# Binder helices against a fasciclin domain

The target is a fasciclin domain-containing protein.

Target sequence: MNRFTTCLLAGLALVLSATATAAPGKRPGGDSIVDIAVSDGRFTTLVDLVVAAGLADTLSSAGQFTVFAPTDDAFGVDATTLIGVVTGVCGSEEAALAALTNVLLYHVTDGRRFSNSVINRNNSKPIEMLNGSYVLATPGLMIIDENTDTPDANIVTGLFDISASNGVVHVIDQVLFPAELCL

Starting binder sequence: SHIVKRLLRLFKRFKNPEFIDRFVEIFKRAKDRERLVRKLEEFAEKYPEPSEGEFEEFLRELEELVQ

Co-folded model of the target and the binder:
């Protein structure tokens, strides 16, 4: 009978619809960094890489993190293509996933860091990322990675200081790469 | 080397998924990957907005190079 919930639901459904209700269902404290990235739809490559690297649980955890999140446009390719490119560079898919895990950790720093903490108006500020390497945050809202051959990432105007239950997201327009890709 | 970042910049410019997929398959087989990246950079400089025929000709040349 009630496996299909055919019992009397008309009356009960009307009562539920008449309750104005707050819809519980999100985890306590609001959306995590990962929840925001998934629901936004502009971070599909980032999310797929986080899953492939086995970092989804870490970045959903109760800690406080700050993420410099590249958009899909910042990647320019999907996760499968990027894994393929890095496989070519590092010699195997296992090595590529290890390299990309390190790259993902290079986008994350510990702590809940809004722009007024990340940026010093007078000087560029080094920030230690979770992979142990540093980025440099400039007064001009650039994030300088260890790669000297290409343009640096910009924090996207209007898409920063995004509060999550477990941290802060700043959207960036380029992928950050540590000096050594293959481990 | 910053091969991945160089490739991503060019792939964003071309916005051609079929070309990208075929290039990556050749790239994974290559013994001299830096040479392939330089070839792609030269192609991009010569053809700022490549035609489908120009992409095909280039891929054919790369296939011969990595045999």
């Amino acid at each position: 009978m009630n496996r299909f919930t055919t019992c009397l639901l008309a009356g009960l459904a009307l009562v539920l619809s008449a309750t104005a209700t707050a819809a519980p269902g999100k985890r306590p404290g609001g959306d995590s960094i990962v929840d925001i990235a998934v629901s936004d739809g502009r971070f599909t490559t980032l999310v797929d890489l986080v899953v492939a690297a086995g970092l989804a649980d870490t970045l959903s955890s109760a800690g406080q993190f700050t993420v410099f999140a590249p958009t899909d446009d910042a990647f320019g390719v999907d996760a499968t293509t990027l894994i393929g490119v890095v496989t070519g560079v590092c010699g195997s898919e296992e090595a590529a996933l290890a390299a990309l895990t390190n790259v993902l950790l290079y986008h994350v720093t510990d702590g809940r860091r809004f722009s007024n903490s990340v940026i010093n108006r007078n000087n560029s500020k080094p920030i230690e990322m979770l992979n142990g390497s540093y980025v440099l945050a400039t007064p001009g809202l650039m994030i300088i990675d260890e790669n000297t051959d290409t343009p640096d990432a910009n924090i996207v105007t209007g898409l920063f200081d995004i509060s999550a239950s477990n941290g802060v997201v700043h959207v960036i327009d380029q992928v950050l790469f540590p000096a050594e890709l293959c481990l | 080397s910053h091969i991945v970042k160089r490739l991503l910049r060019l792939f964003k410019r071309f916005k051609n998924p079929e070309f990208i997929d075929r290039f990556v398959e050749i790239f994974k087989r290559a013994k001299d990957r830096e040479r392939l990246v330089r070839k792609l950079e030269e192609f991009a400089e010569k053809y700022p907005e490549p035609s489908e025929g120009e992409f095909e000709e280039f891929l054919r040349e790369l296939e011969e190079l990595v045999q």

None of these proteins has been made or tested; the structures and the binding effects described here are all computed.

## Helices 1 and 2 on the target

The first mutant carries three replacements, K5R, F11Y and F27Y. In the starting design, the first reference, Lys5 on helix 1 forms a salt bridge with the target's Asp145, hydrogen-bonds to Thr150 and lies against Asn147 and Phe177. Phe11, further along helix 1, sits on the target's Val77, and Phe27 on helix 2 covers Gly88 and Val89. Grafting the three onto the reference is predicted to loosen its grip on the target severely, so the reference stays. The modelled pose is too uncertain to give new contacts. Both Tyr residues add a polar hydroxyl where the old rings meet nonpolar groups, which may contribute, but the mutant cannot separate the three effects.

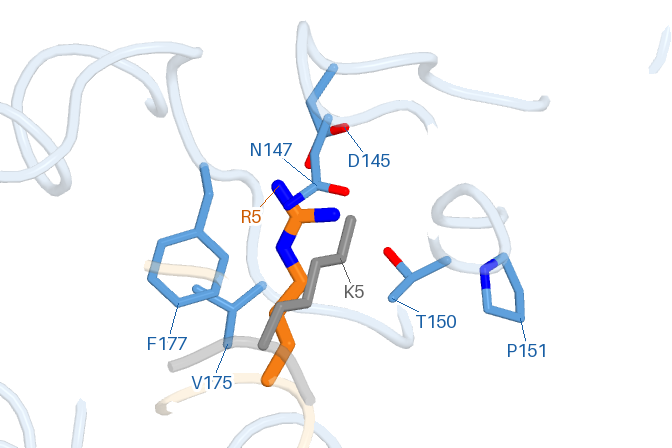
K5R laid onto the earlier design's pose, with the old side chain gray, the new one orange and target residues including Asp145, Asn147 and Thr150 blue. Dashes in these pictures mark polar contacts in a single prediction; the discussion ignores those that don't recur across predictions.

K12F, I20M and K28F come together in another mutant. Lys12 on helix 1 hydrogen-bonds through its side chain to the backbone of the target's Ala74 and to Gln174, and lies along Ala74, Phe75 and Gly76. On helix 2, Ile20 only grazes Val77 and Thr81, while Lys28 rests on Gly84 and Thr87. Swapped into the reference, the set is predicted to impair binding badly, and none of it is kept. No reliable new contacts can be read. Phe12 cannot make the side-chain hydrogen bonds of Lys12, a plausible part of the loss, though the blame remains shared.

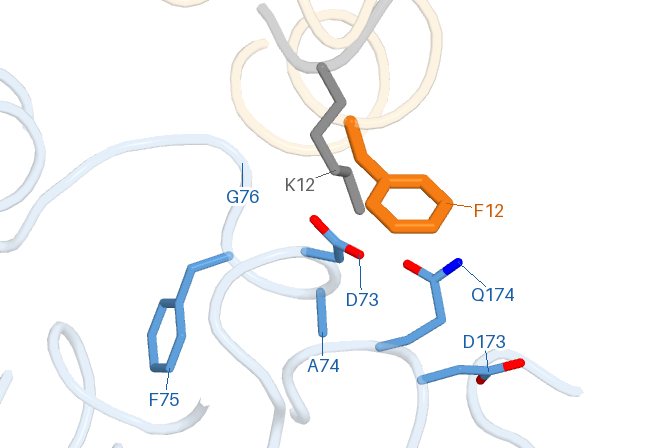
K12F beside the target's Ala74, Phe75, Gly76 and Gln174.

## Helix 4

E54Q replaces an acidic side chain with a neutral one of similar size. Glu54 has no steady contact with the target. The predicted binding call for E54Q is no real change, and the reference keeps Glu54. Gln54 does not reach the target either, so a small effect is unsurprising.

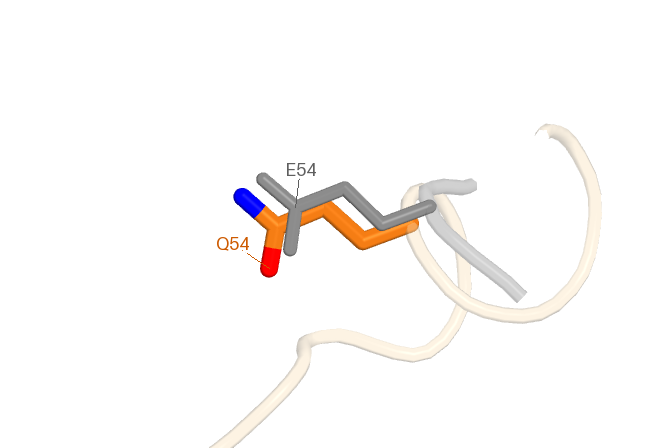
E54Q on helix 4, where no target residue is close enough to be drawn.

## Helix 1 and its neighbours

V4I, L8R and K28L are combined in one mutant. Val4, near the start of helix 1, nestles against the target's Val85, Val86, Phe177 and Leu181. Leu8, one turn on, meets Val77, Leu82 and Phe177; Lys28 again sits by Gly84 and Thr87. Through these replacements, the binder's predicted affinity for the target falls steeply, and the reference is retained. The new contacts cannot be trusted. Arg8 would bring a charge to a nonpolar patch, which probably hurts, but its share is not isolated.

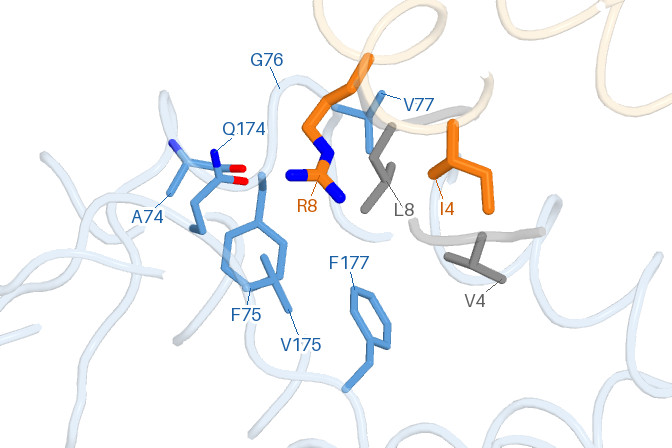
V4I and L8R laid onto the earlier design's pose, near the target's Val77, Gln174, Val175 and Phe177.

R9E, K12I and R33W span helices 1 and 3. Arg9 merely brushes the target's Thr150 and Pro151, whereas Lys12 makes the hydrogen bonds to Ala74 and Gln174 already described. Arg33, on helix 3, lies on Gly88 and hydrogen-bonds to its backbone. Grafting this trio onto the reference is expected to loosen its hold on the target greatly, so all three are dropped. The pose is again unclear. Ile12 lacks the polar end of Lys12 and Trp33 is far bulkier than Arg33; either could matter, and the mutant does not say which.

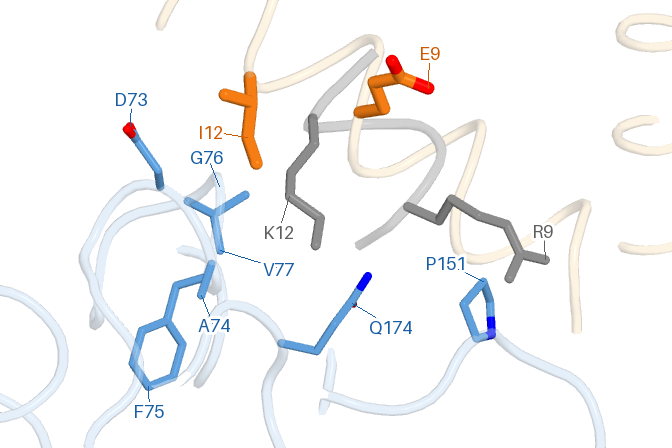
K12I and R9E laid onto the earlier design's pose, near the target's Ala74, Phe75, Pro151 and Gln174.

K28I tests helix 2 alone, exchanging the Lys that rests on the target's Gly84 and Thr87 for a shorter, nonpolar side chain. Swapped into the reference, it is predicted to impair binding plainly, though not drastically, and Lys28 remains. Ile28 still touches Gly84 but no longer Thr87. The loss of a long side chain with a polar end is a likely cause.

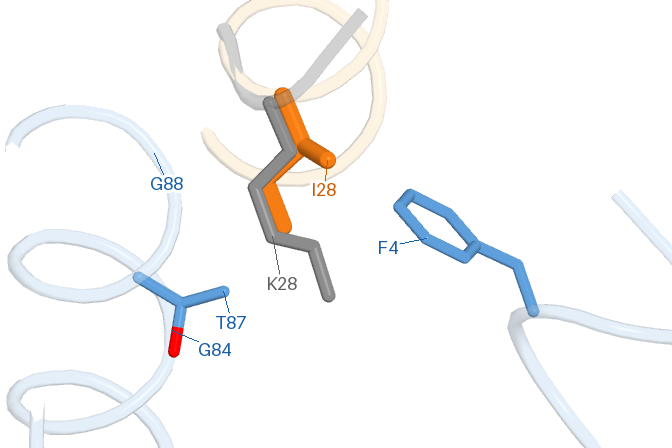
K28I beside the target's Gly84, Thr87 and Gly88.

V4W places a large aromatic ring where Val4 meets the target's Val85, Val86, Phe177 and Leu181. The predicted binding call is a heavy loss, and the reference keeps Val4. The model settles on no dependable pose. Since this is the only replacement, the effect belongs to it; Trp is much larger than Val and may simply not fit.

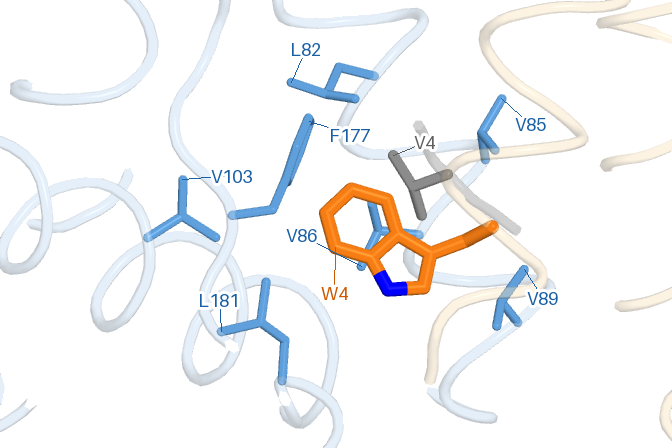
V4W among the target's Val85, Val86, Phe177 and Leu181.

K5S, L8W and K28N alter three contact positions together: Lys5 with its salt bridge to the target's Asp145, Leu8 against Val77, Leu82 and Phe177, and Lys28 on Gly84 and Thr87. With the binder modified in this way, its predicted affinity for the target drops sharply, and the reference stands. New contacts are not resolved with confidence. Ser5 cannot form a salt bridge, which may be one cost among several.

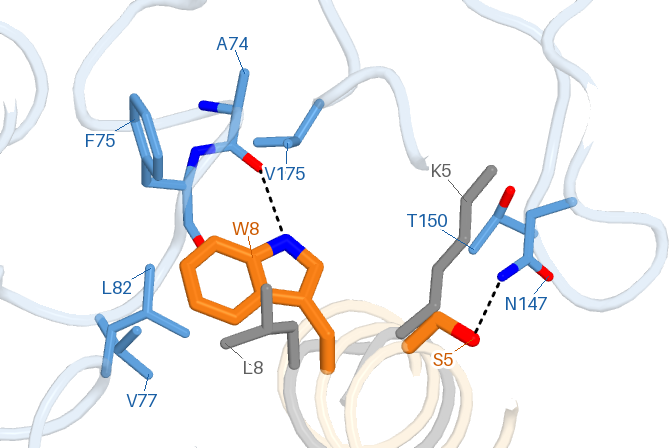
L8W and K5S near the target's Val77, Leu82, Asn147 and Thr150.

## The aromatic positions

F27Q exchanges the helix 2 ring lying over the target's Gly88 and Val89 for a polar amide. Grafting it onto the reference is predicted to loosen its grip on the target drastically, so Phe27 stays. No trustworthy set of contacts replaces the old one. As the sole replacement, F27Q points to a need for a nonpolar side chain here.

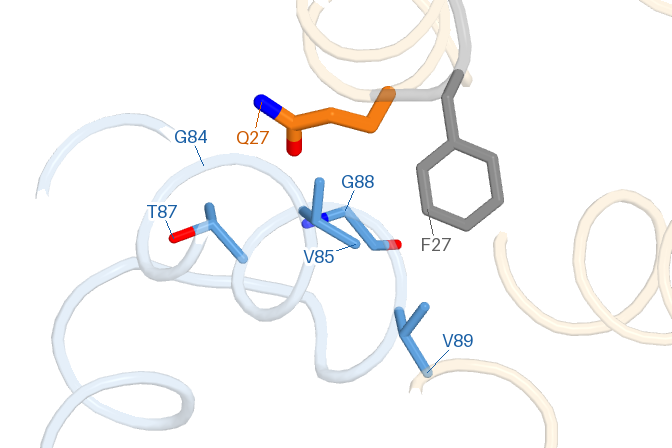
F27Q beside the target's Gly84, Val85, Gly88 and Val89.

V4I, D21Q and F27I are made together. Val4 lies in its nonpolar pocket of Val85, Val86, Phe177 and Leu181 on the target, Asp21 on helix 2 scarcely meets Thr81, and Phe27 covers Gly88 and Val89. Swapped into the reference, the combination is predicted to impair binding severely and is not carried forward. The resulting pose is unreliable. Ile27 is nonpolar but has no aromatic ring, a possible weakness that this mutant cannot isolate.

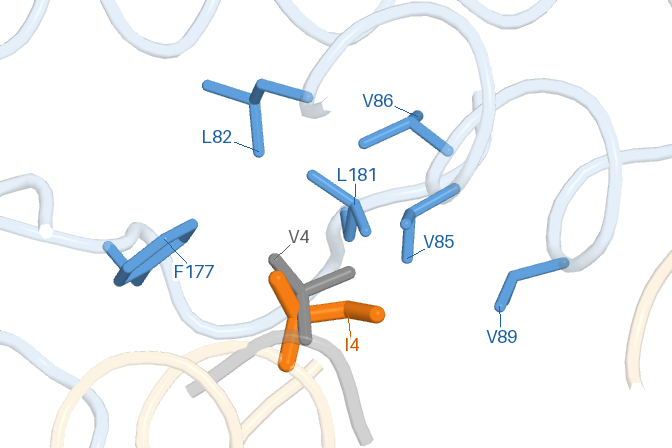
V4I among the target's Val85, Val86, Phe177 and Leu181.

F11G removes the whole side chain that sits on the target's Val77 from helix 1. The predicted binding call is a very large loss, and Phe11 is retained. Gly11 has only a passing contact with Gly76. Leu7 gains contact with Val85 and Leu8 with Val175, while Lys28 loses Thr87. Those gains evidently do not compensate for the missing ring, the likeliest source of the loss.

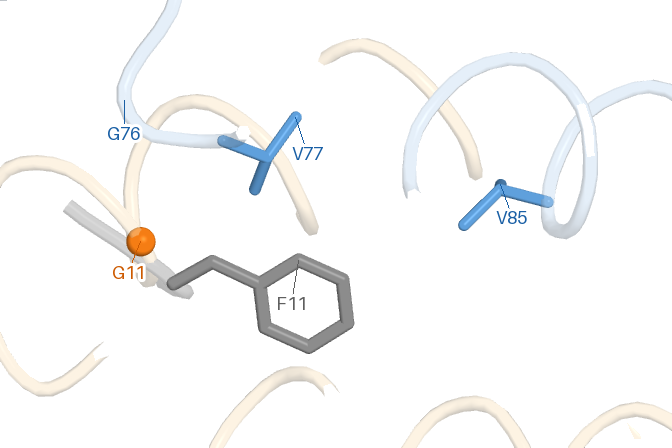
F11G near the target's Gly76, Val77 and Val85.

## Helix 3 and the start of helix 1

R33K keeps a positive charge on helix 3, where Arg33 lies on the target's Gly88 and hydrogen-bonds to its backbone. Through this replacement, the binder's predicted affinity for the target rises greatly, and the mutant, with Lys33, becomes the reference. Lys33 still lies on Gly88, but the hydrogen bond is absent, as is the one from His2 to Asn147. The contacts therefore do not explain the gain.

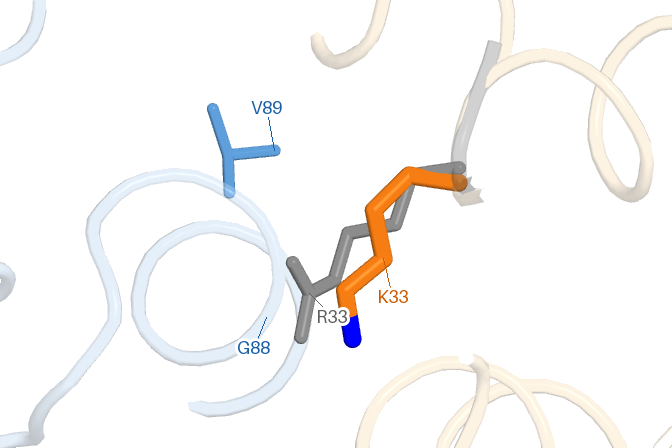
R33K beside the target's Gly88 and Val89.

K5R now stands alone, replacing the Lys that pairs with the target's Asp145 and bonds to Thr150. Grafting it onto the reference is predicted to leave its grip on the target about the same, so Lys5 stays. Arg5 keeps the salt bridge and the bond to Thr150, adds one to the backbone of Val175 and loses its packing on Asn147. Nearby, His2 regains Asn147 and Leu7 meets Val85, while Lys12 loses its bond to Gln174. Preserving the positive charge probably explains the tolerance.

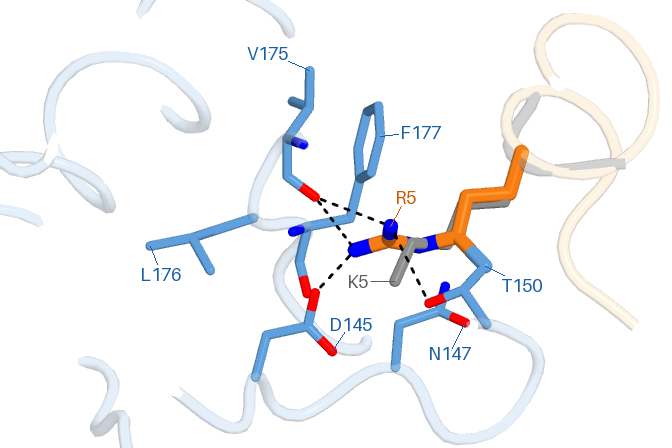
K5R near the target's Asp145, Asn147, Thr150 and Val175.

H2N, R9E and K28Q form a joint mutant. His2, in the loop before helix 1, now only skims the target's Asn147 and Asp149; Arg9 has no steady contact, and Lys28 rests on Gly84 and Thr87. Swapped into the reference, the trio is predicted to boost binding clearly, and all three are carried forward alongside Lys33. The backbone of Asn2 hydrogen-bonds to Asp149. Glu9 lies on Pro151 and bonds to Gln174, and Gln28 touches Gly84 and bonds to its backbone. Lys5 also gains a bond to the backbone of Pro151. These added polar contacts may help, but the credit cannot be divided.

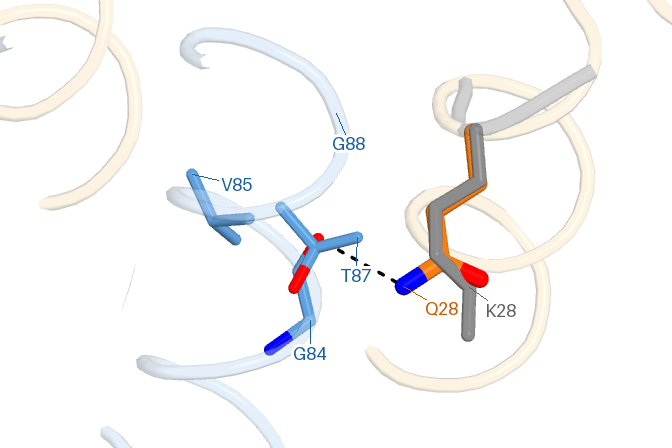
K28Q beside the target's Gly84, Val85, Thr87 and Gly88.

## The aromatic positions in the new reference

F27V trims the helix 2 ring, which now covers the target's Val85, Gly88 and Val89, to a small nonpolar side chain. The predicted binding call is a severe loss, and the reference keeps Phe27. Val27 touches only Gly88. Lys5 gains Asn147, but Glu9 loses its bond to Gln174 and Gln28 its packing on Gly84. Val is probably too small to cover the same surface.

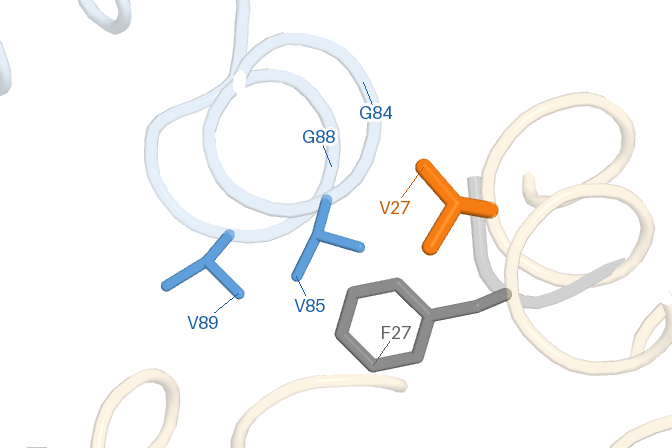
F27V beside the target's Gly84, Val85, Gly88 and Val89.

F11Y adds a hydroxyl to the helix 1 ring that sits on the target's Val77. Through this replacement, the binder's predicted affinity for the target falls dramatically, and Phe11 stays. Tyr11 touches both Val77 and Val85, yet Glu9 loses its bond to Gln174. Placing a polar group by these Val residues may be costly, even though the ring gains a neighbour.

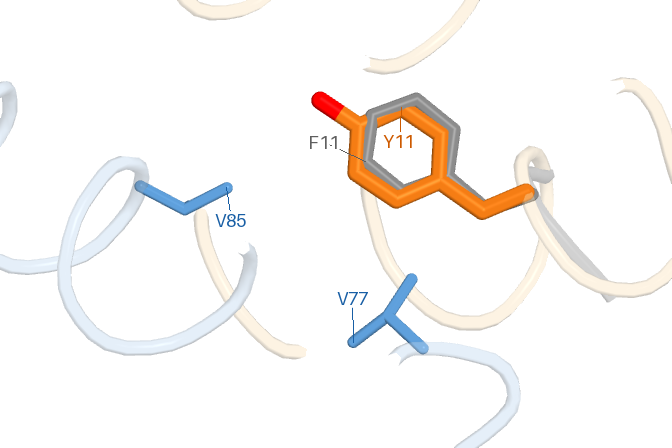
F11Y beside the target's Val77 and Val85.

The overall best design is the reference carrying H2N, R9E, K28Q and R33K, predicted to bind far better than the starting design.

Final binder sequence: SNIVKRLLELFKRFKNPEFIDRFVEIFQRAKDKERLVRKLEEFAEKYPEPSEGEFEEFLRELEELVQ

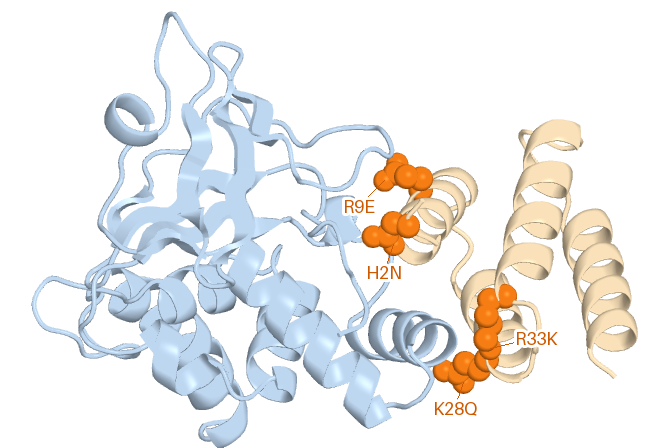
The whole final complex, with the target pale blue, the binder pale orange and the side chains that differ from the start shown as orange spheres.

## What this target wants from a binder

The predictions favor a nonpolar core flanked by polar contacts. Phe11 and Phe27 carry much of it: at 11, both Gly and Tyr are costly alone, and at 27, so are Gln and Val. Both positions favor an unmodified Phe ring. Position 4 favors a compact Val over Trp, while Ile there is tried only within failing combinations. Leu8 suits its nonpolar surroundings, but Arg and Trp are never tested there alone.

Around this core, position 5 favors a positive charge near the target's Asp145, with Lys and Arg about equal. Lys12 is worth keeping for its bonds to Ala74 and Gln174, although the evidence against Phe and Ile comes from combinations. Position 28 favors a long side chain with a polar end: Ile is worse alone, and Gln belongs to a successful trio. Asn2 and Glu9 share that trio's credit, and R9E also appears in a failing set, so their separate values remain open. At position 33, Lys is strongly favored over Arg, for reasons the contacts do not reveal. Position 54, away from the target, offers little to gain from exchanging Glu for Gln.

The chief things to avoid, on these predictions, are polar or undersized replacements for the two Phe rings and an oversized ring at position 4.